Client: The target is a HEAT repeat domain-containing protein from Actinomycetes: MALGELGRSPDYRDRADAGHGLAGFAELQTAVGPLLGLVLDPDDTFVTRRTAEALLRRKDRVGLTVVASALAVAESHHSAWIHTAIVDVFSVFSDDRDHAIQLCEEMSRGADDRVALGARQLQEILAEIDPVLHPA

The starting nanobody, numbered sequentially along its chain, is: QVQLVESGGGMVQPGGSLRLSCAASGFTGEIFGSSWVRRAPGKGPEWVSDIREDGGSTYYADSVKGRFTISRDNAKNTLYLQMNSLKPEDTALYYCVKRFRDGRRTDNSWGQGTQVTVSS

Modelled complex:
Amino acid sequence: MALGELGRSPDYRDRADAGHGLAGFAELQTAVGPLLGLVLDPDDTFVTRRTAEALLRRKDRVGLTVVASALAVAESHHSAWIHTAIVDVFSVFSDDRDHAIQLCEEMSRGADDRVALGARQLQEILAEIDPVLHPA
Amino acid sequence: QVQLVESGGGMVQPGGSLRLSCAASGFTGEIFGSSWVRRAPGKGPEWVSDIREDGGSTYYADSVKGRFTISRDNAKNTLYLQMNSLKPEDTALYYCVKRFRDGRRTDNSWGQGTQVTVSS
Repeated sequence: MALGELGRSPDYRDRADAGHGLAGFAELQTAVGPLLGLVLDPDDTFVTRRTAEALLRRKDRVGLTVVASALAVAESHHSAWIHTAIVDVFSVFSDDRDHAIQLCEEMSRGADDRVALGARQLQEILAEIDPVLHPA
Repeated sequence: QVQLVESGGGMVQPGGSLRLSCAASGFTGEIFGSSWVRRAPGKGPEWVSDIREDGGSTYYADSVKGRFTISRDNAKNTLYLQMNSLKPEDTALYYCVKRFRDGRRTDNSWGQGTQVTVSS
């Protein structure tokens, strides 16, 4: 797949584009490894931020699972930019934030220890967001 | 003391244009984004548009894409909403919202709103 080659480019802008594109295919097992590598990009945190944002804007368990897996092992510079992406995506609608918290709670009780750890970290970040719009 | 003052509302015919402004002052926290939210008569608030502070990325509700443009002038500390091709369903009280972080928590400040009325 051309996105897979783009994700290995020496150009960080190409890798960020690959992260954005691959996020749409995150339910495919062949995309999960490349997506994790891009969220944890060794050379540029712009790639981290853009890939994490695209995964989070899916607003589903699949995207959250990849981000949780990354967050569980992330060093401070990656986790700071993943945190920024979470705030960017979930700061407007309370329904989106609350649904993500619910999914993270379910994931934290799952059998995958890495995902469970990352889900608890996600849940903590989401809990600190006061969204702009609340239901009536 | 955070102060947000919207202006630029008014009456306009369908197909017309308006530009809303929001002047901001008194912020002590870290602003990370700004939004326009509208409230039509008898309805709850509806998100219209957002602009991020650090990259200038813009986002729009589907109902306004291609017609509205959010922008900011950092020198004047002013947020804008350019509204073109206005429709009667755009009639609403339009609020400026600043999104900021104070420590670990996020918070929001709202203006008092400026009225936009689109009628034939």

Consultant: Every structure and every effect on binding here comes from computed models of the complex, not from measurement.

Client: How does the nanobody mutant S35R/R99H fare?

Consultant: The calculation strongly disfavors it. In the starting design, our template, CDR3's Arg99 hydrogen-bonds to the target's Ser91 and rests against its Val132, while CDR1's Ser35 has no stable contact. The mutant cannot be placed reliably on the target, and this pair alone does not show which edit is responsible.

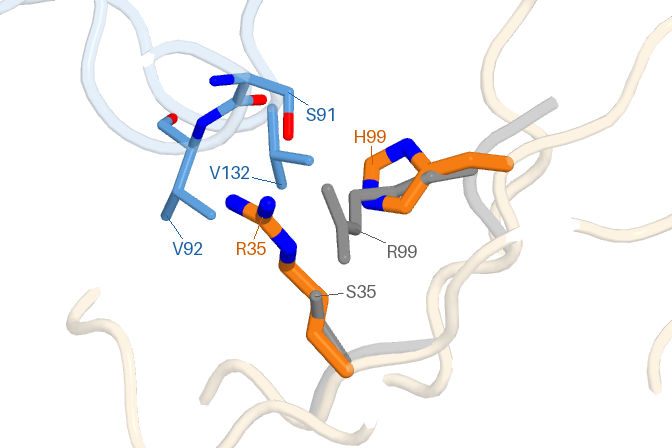
S35R/R99H overlaid on the template's pose, with old side chains gray, new ones orange, and target Ser91, Val92 and Val132 blue. Each close-up shows one of several predicted models, with close polar atoms joined by dashes; the text counts only contacts that most of the models share.

Client: What about F32E in CDR1?

Consultant: It is disfavored. The binder's Phe32 lies against target Val87 and Ser91, and with glutamate no dependable complex emerges. A charged group is probably a poor substitute for a ring covering a nonpolar valine.

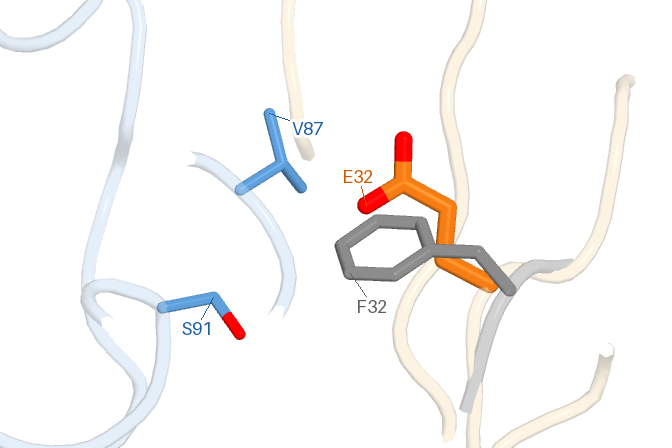
F32E overlaid on the template's pose, beside target Val87 and Ser91.

Client: And R99L?

Consultant: That is heavily disfavored, with no convincing binding mode. Leucine could in principle still touch target Val132, but its side chain cannot hydrogen-bond to target Ser91. Arginine's reach or polar tip seems to matter.

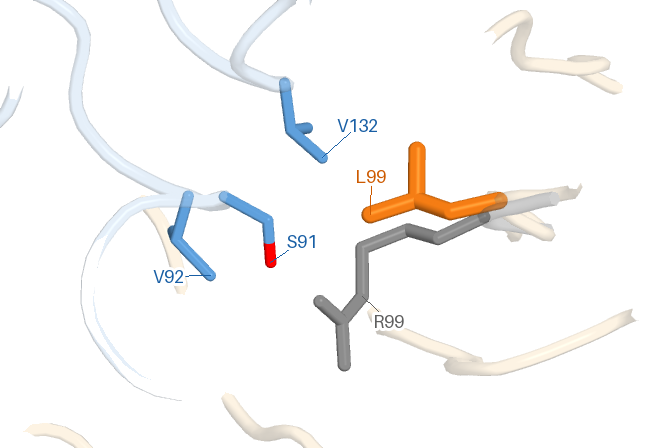
R99L superimposed on the template's pose, with target Ser91, Val92 and Val132.

Client: What happens with V97F/R99L?

Consultant: The calculation strongly disfavors this too. The binder's Val97, like its Arg99, touches target Val132. A larger hydrophobic group there does not restore a trustworthy complex, though R99L is so damaging alone that phenylalanine's own effect is hidden.

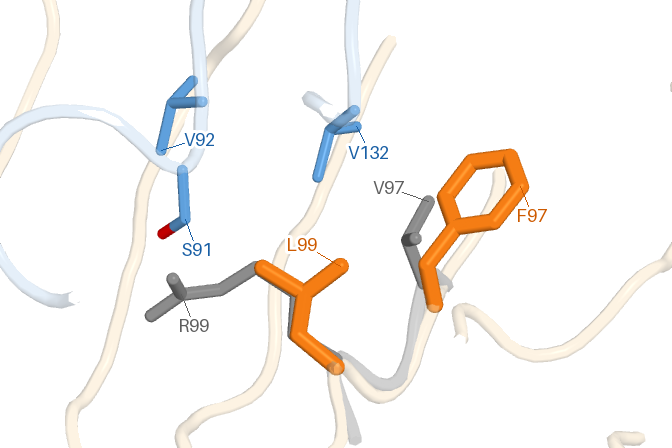
V97F/R99L overlaid on the template's pose, near target Ser91, Val92 and Val132.

Client: How does R99H do alone?

Consultant: It is disfavored by a wide margin, and the binder's placement is again uncertain. So this edit is damaging even without S35R. Histidine can form hydrogen bonds, but it is shorter and mostly neutral, and presumably cannot span target Ser91 and Val132 as arginine does.

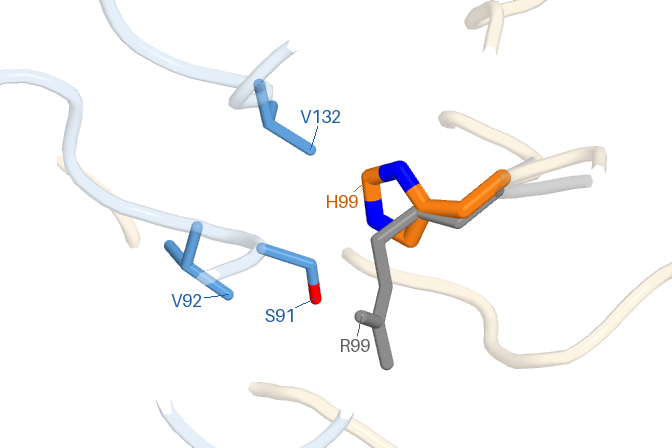
R99H superimposed on the template's pose, with target Ser91, Val92 and Val132.

Client: What does N108H in CDR3 do?

Consultant: It is favored and becomes the template. The binder's Asn108 hydrogen-bonds to the backbone of target Asp130 and Pro131 and touches Val132. His108 keeps the Pro131 bond and the Val132 contact, and leans on Asp130 instead of bonding to it. Binder Arg99 also gains packing against target Ser91 and Val92, and binder Trp110 against target Leu133, suggesting a snugger fit along these loops.

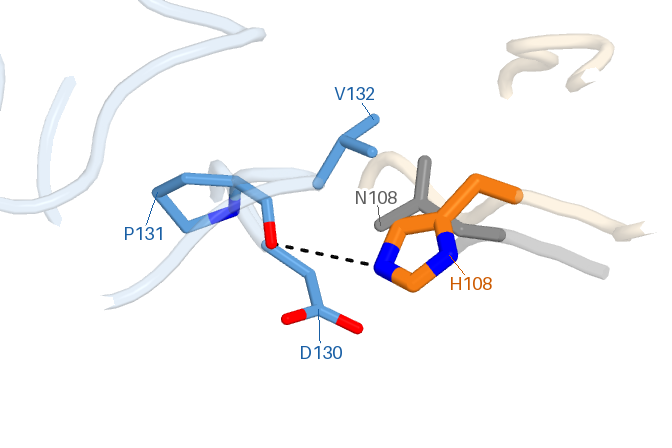
N108H with target Asp130, Pro131 and Val132.

Client: What about D54Y in CDR2?

Consultant: The calculation is essentially indifferent, so the template stays. The binder's Asp54 forms a salt bridge with target Arg49, whereas Tyr54 lies against that arginine and target Trp81. Aromatic packing apparently compensates for the lost charge pair.

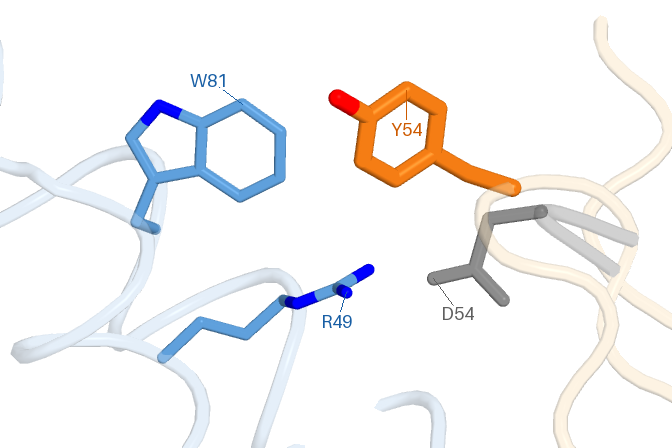
D54Y with target Arg49 and Trp81.

Client: And D54W/T106H?

Consultant: This pair is disfavored. Binder Trp54 only grazes target Arg49, giving little in return for the salt bridge. Binder His106, like the threonine it replaces, contacts target Val87 and Ile129 and bonds to the backbone of Glu128 and Asp130. Elsewhere, binder Arg99 loses its hydrogen bond to target Ser91, and binder Arg105 its salt bridge to target Glu128. Either edit could be responsible.

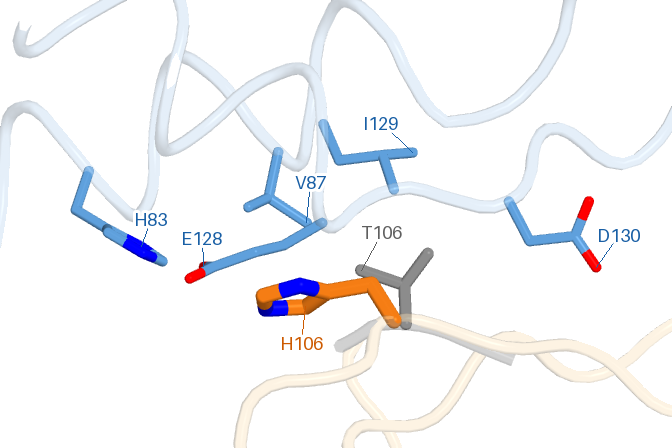
T106H with target His83, Val87, Glu128, Ile129 and Asp130.

Client: What does reversing a charge with R52E do?

Consultant: It is neither favored nor disfavored, and is not kept. The binder's Arg52 pairs with target Glu53 and Asp88 but sits near target Arg49. Glu52 instead pairs with target Arg49, Arg50 and Arg57 but sits near the two acids. On this mixed patch, either charge seems to bring repulsion along with attraction.

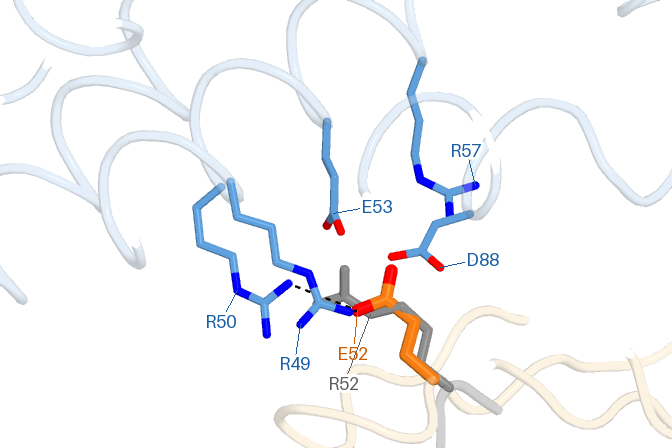
R52E among target Arg49, Arg50, Glu53, Arg57 and Asp88.

Client: And in combination, as R52E/D107Y?

Consultant: It comes out about level, leaving the template unchanged. Replacing binder Asp107 removes a negative charge near target Asp130, but the tyrosine finds no lasting partner. Binder Glu52 now bridges only to target Arg57, and binder Arg99 loses its bond to target Ser91 and its contact with Val92. Gains and losses may cancel.

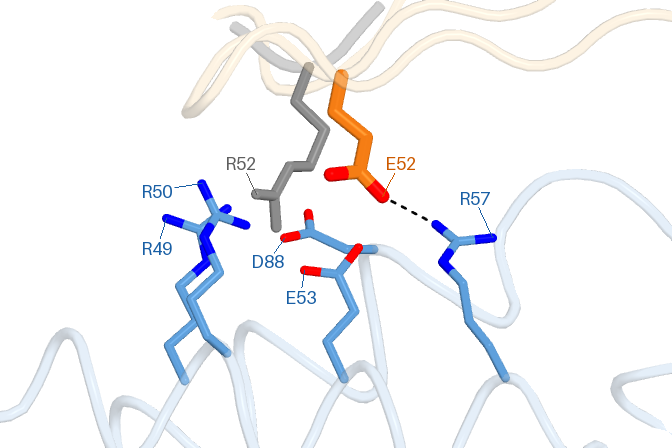
R52E in the double mutant, with target Arg49, Arg50, Glu53, Arg57 and Asp88.

Client: How about R52Y/G55T?

Consultant: The calculation favors it, and both edits join His108 in the template. Binder Tyr52 stays against target Asp88 and hydrogen-bonds to its backbone, while binder Thr55 reaches target Arg49, where glycine has no regular contact. A neutral, polar ring plausibly suits the mixed charges, but this mutant cannot separate the two edits.

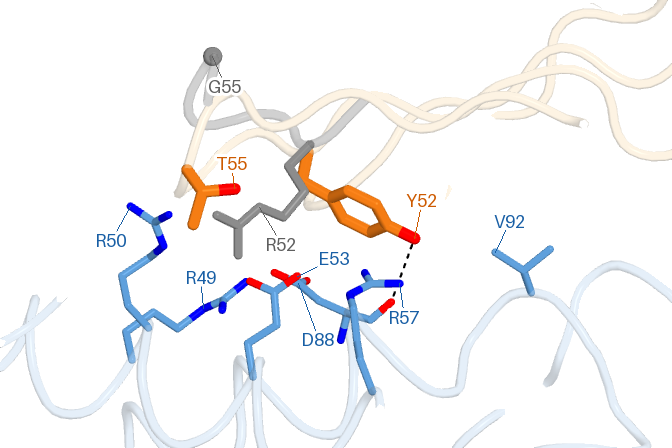
R52Y/G55T with target Arg49, Arg50, Glu53, Arg57, Asp88 and Val92.

Client: What if Y52R puts the arginine back?

Consultant: The reversal is disfavored. Binder Arg52 regains a salt bridge to target Glu53, but lacks the bond to the Asp88 backbone and sits close to target Arg49 and Arg57. Binder Tyr59 also loses its hydrogen bond to target Arg57. Since the binder's Thr55 is unchanged, Tyr52 itself contributes to the predicted binding, and it stays.

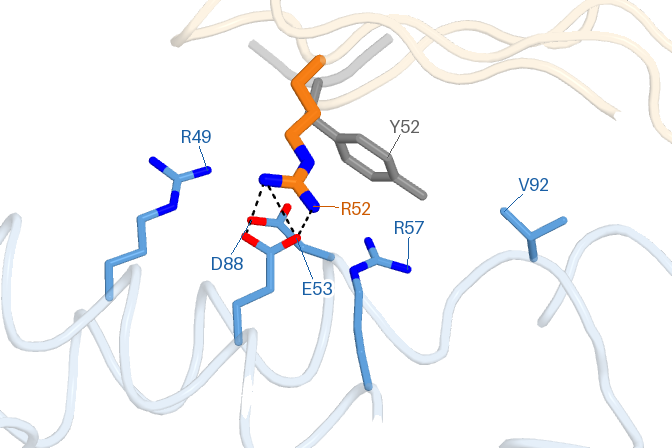
Y52R with target Arg49, Glu53, Arg57, Asp88 and Val92.

Client: Where does D54Y/H108N stand?

Consultant: The calculation disfavors it. Binder Tyr54 trades the salt bridge with target Arg49 for contact with Thr84. Binder Asn108 bonds to the target backbone at Asp130 rather than Pro131, and packing is lost between binder Arg99 and target Ser91, and between binder Trp110 and target Leu133. The earlier single edits point toward H108N as the cost, but they come from different templates.

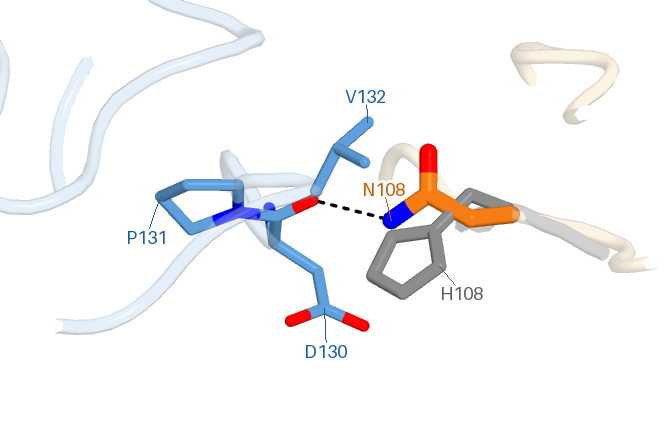
H108N with target Asp130, Pro131 and Val132.

Client: What about R101F in CDR3?

Consultant: It is sharply disfavored. The binder's Arg101 hydrogen-bonds to target His83, which a phenylalanine side chain cannot do. The modelled complex is too uncertain to show whether that loss is the cause.

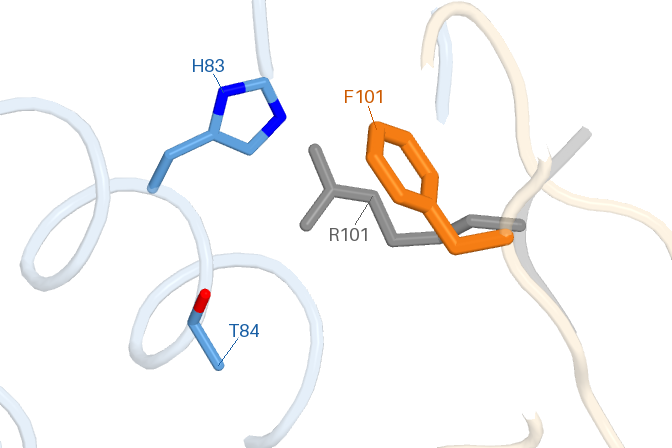
R101F overlaid on the template's pose, beside target His83 and Thr84.

Client: And D54Y/Y59F/R101F/H108N?

Consultant: This mutant is strongly favored by the calculation and becomes the template. Binder Phe101 settles on target Val87 in place of the His83 bond, and binder Tyr54 covers target Trp81 and Thr84. Binder Phe59 still leans on target Arg57 but gives up hydrogen bonds to it and Glu53, while binder Tyr52 picks up a bond to that arginine and packing on that glutamate. Binder Asn108 bonds to the backbone of target Asp130 and Pro131.

D54Y/H108N and R101F are each disfavored on the same template, so these effects depend on context. The rings may fit the helical surface jointly, but the contacts do not fully explain the turnaround, and Y59F never appears alone.

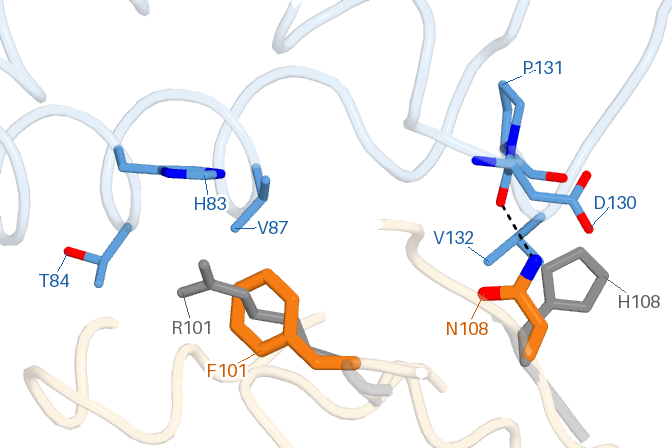
H108N and R101F with target His83, Thr84, Val87, Asp130, Pro131 and Val132.

Client: Which design ranks highest overall?

Consultant: That one, which is strongly favored over the start. It carries R52Y/D54Y/G55T/Y59F/R101F, with position 108 back to asparagine: QVQLVESGGGMVQPGGSLRLSCAASGFTGEIFGSSWVRRAPGKGPEWVSDIYEYTGSTFYADSVKGRFTISRDNAKNTLYLQMNSLKPEDTALYYCVKRFFDGRRTDNSWGQGTQVTVSS

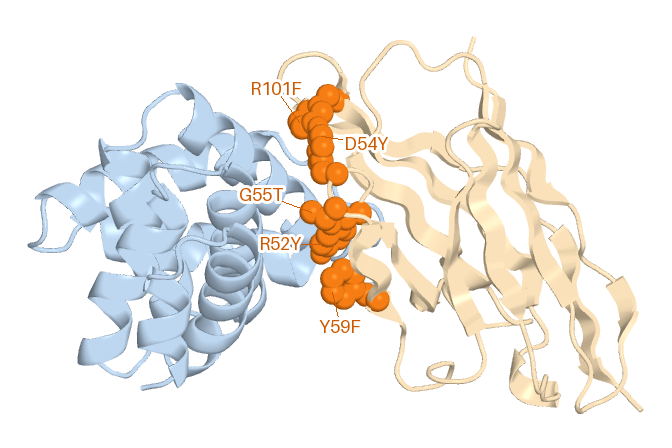
The whole final complex, with the target pale blue, the binder pale orange, and side chains that differ from the start as orange spheres.

Client: So what does this target want from a binder?

Consultant: Along the target's loops, the predictions favor hydrogen bonds surrounded by nonpolar packing. Binder Arg99 links target Ser91, Val92 and Val132, while binder Thr106 and Asn108 hold the target backbone at Glu128, Asp130 and Pro131. Histidine also suits position 108 in earlier templates. The binder's Trp47 covers target Val92 and Phe93, its Val97 and Trp110 meet target Val132, and its Pro45 meets target Leu133.

On the helices, they favor uncharged, mostly aromatic binder residues: Phe32 on target Val87, and Tyr52 at the mixed charges, with Thr55 alongside. Binder Tyr54, Phe59 and Phe101 are favored as a set with Asn108. The predictions argue against leucine or histidine at 99, glutamate at 32, a return to arginine at 52, the pair D54W/T106H, and Phe101 without its accompanying edits.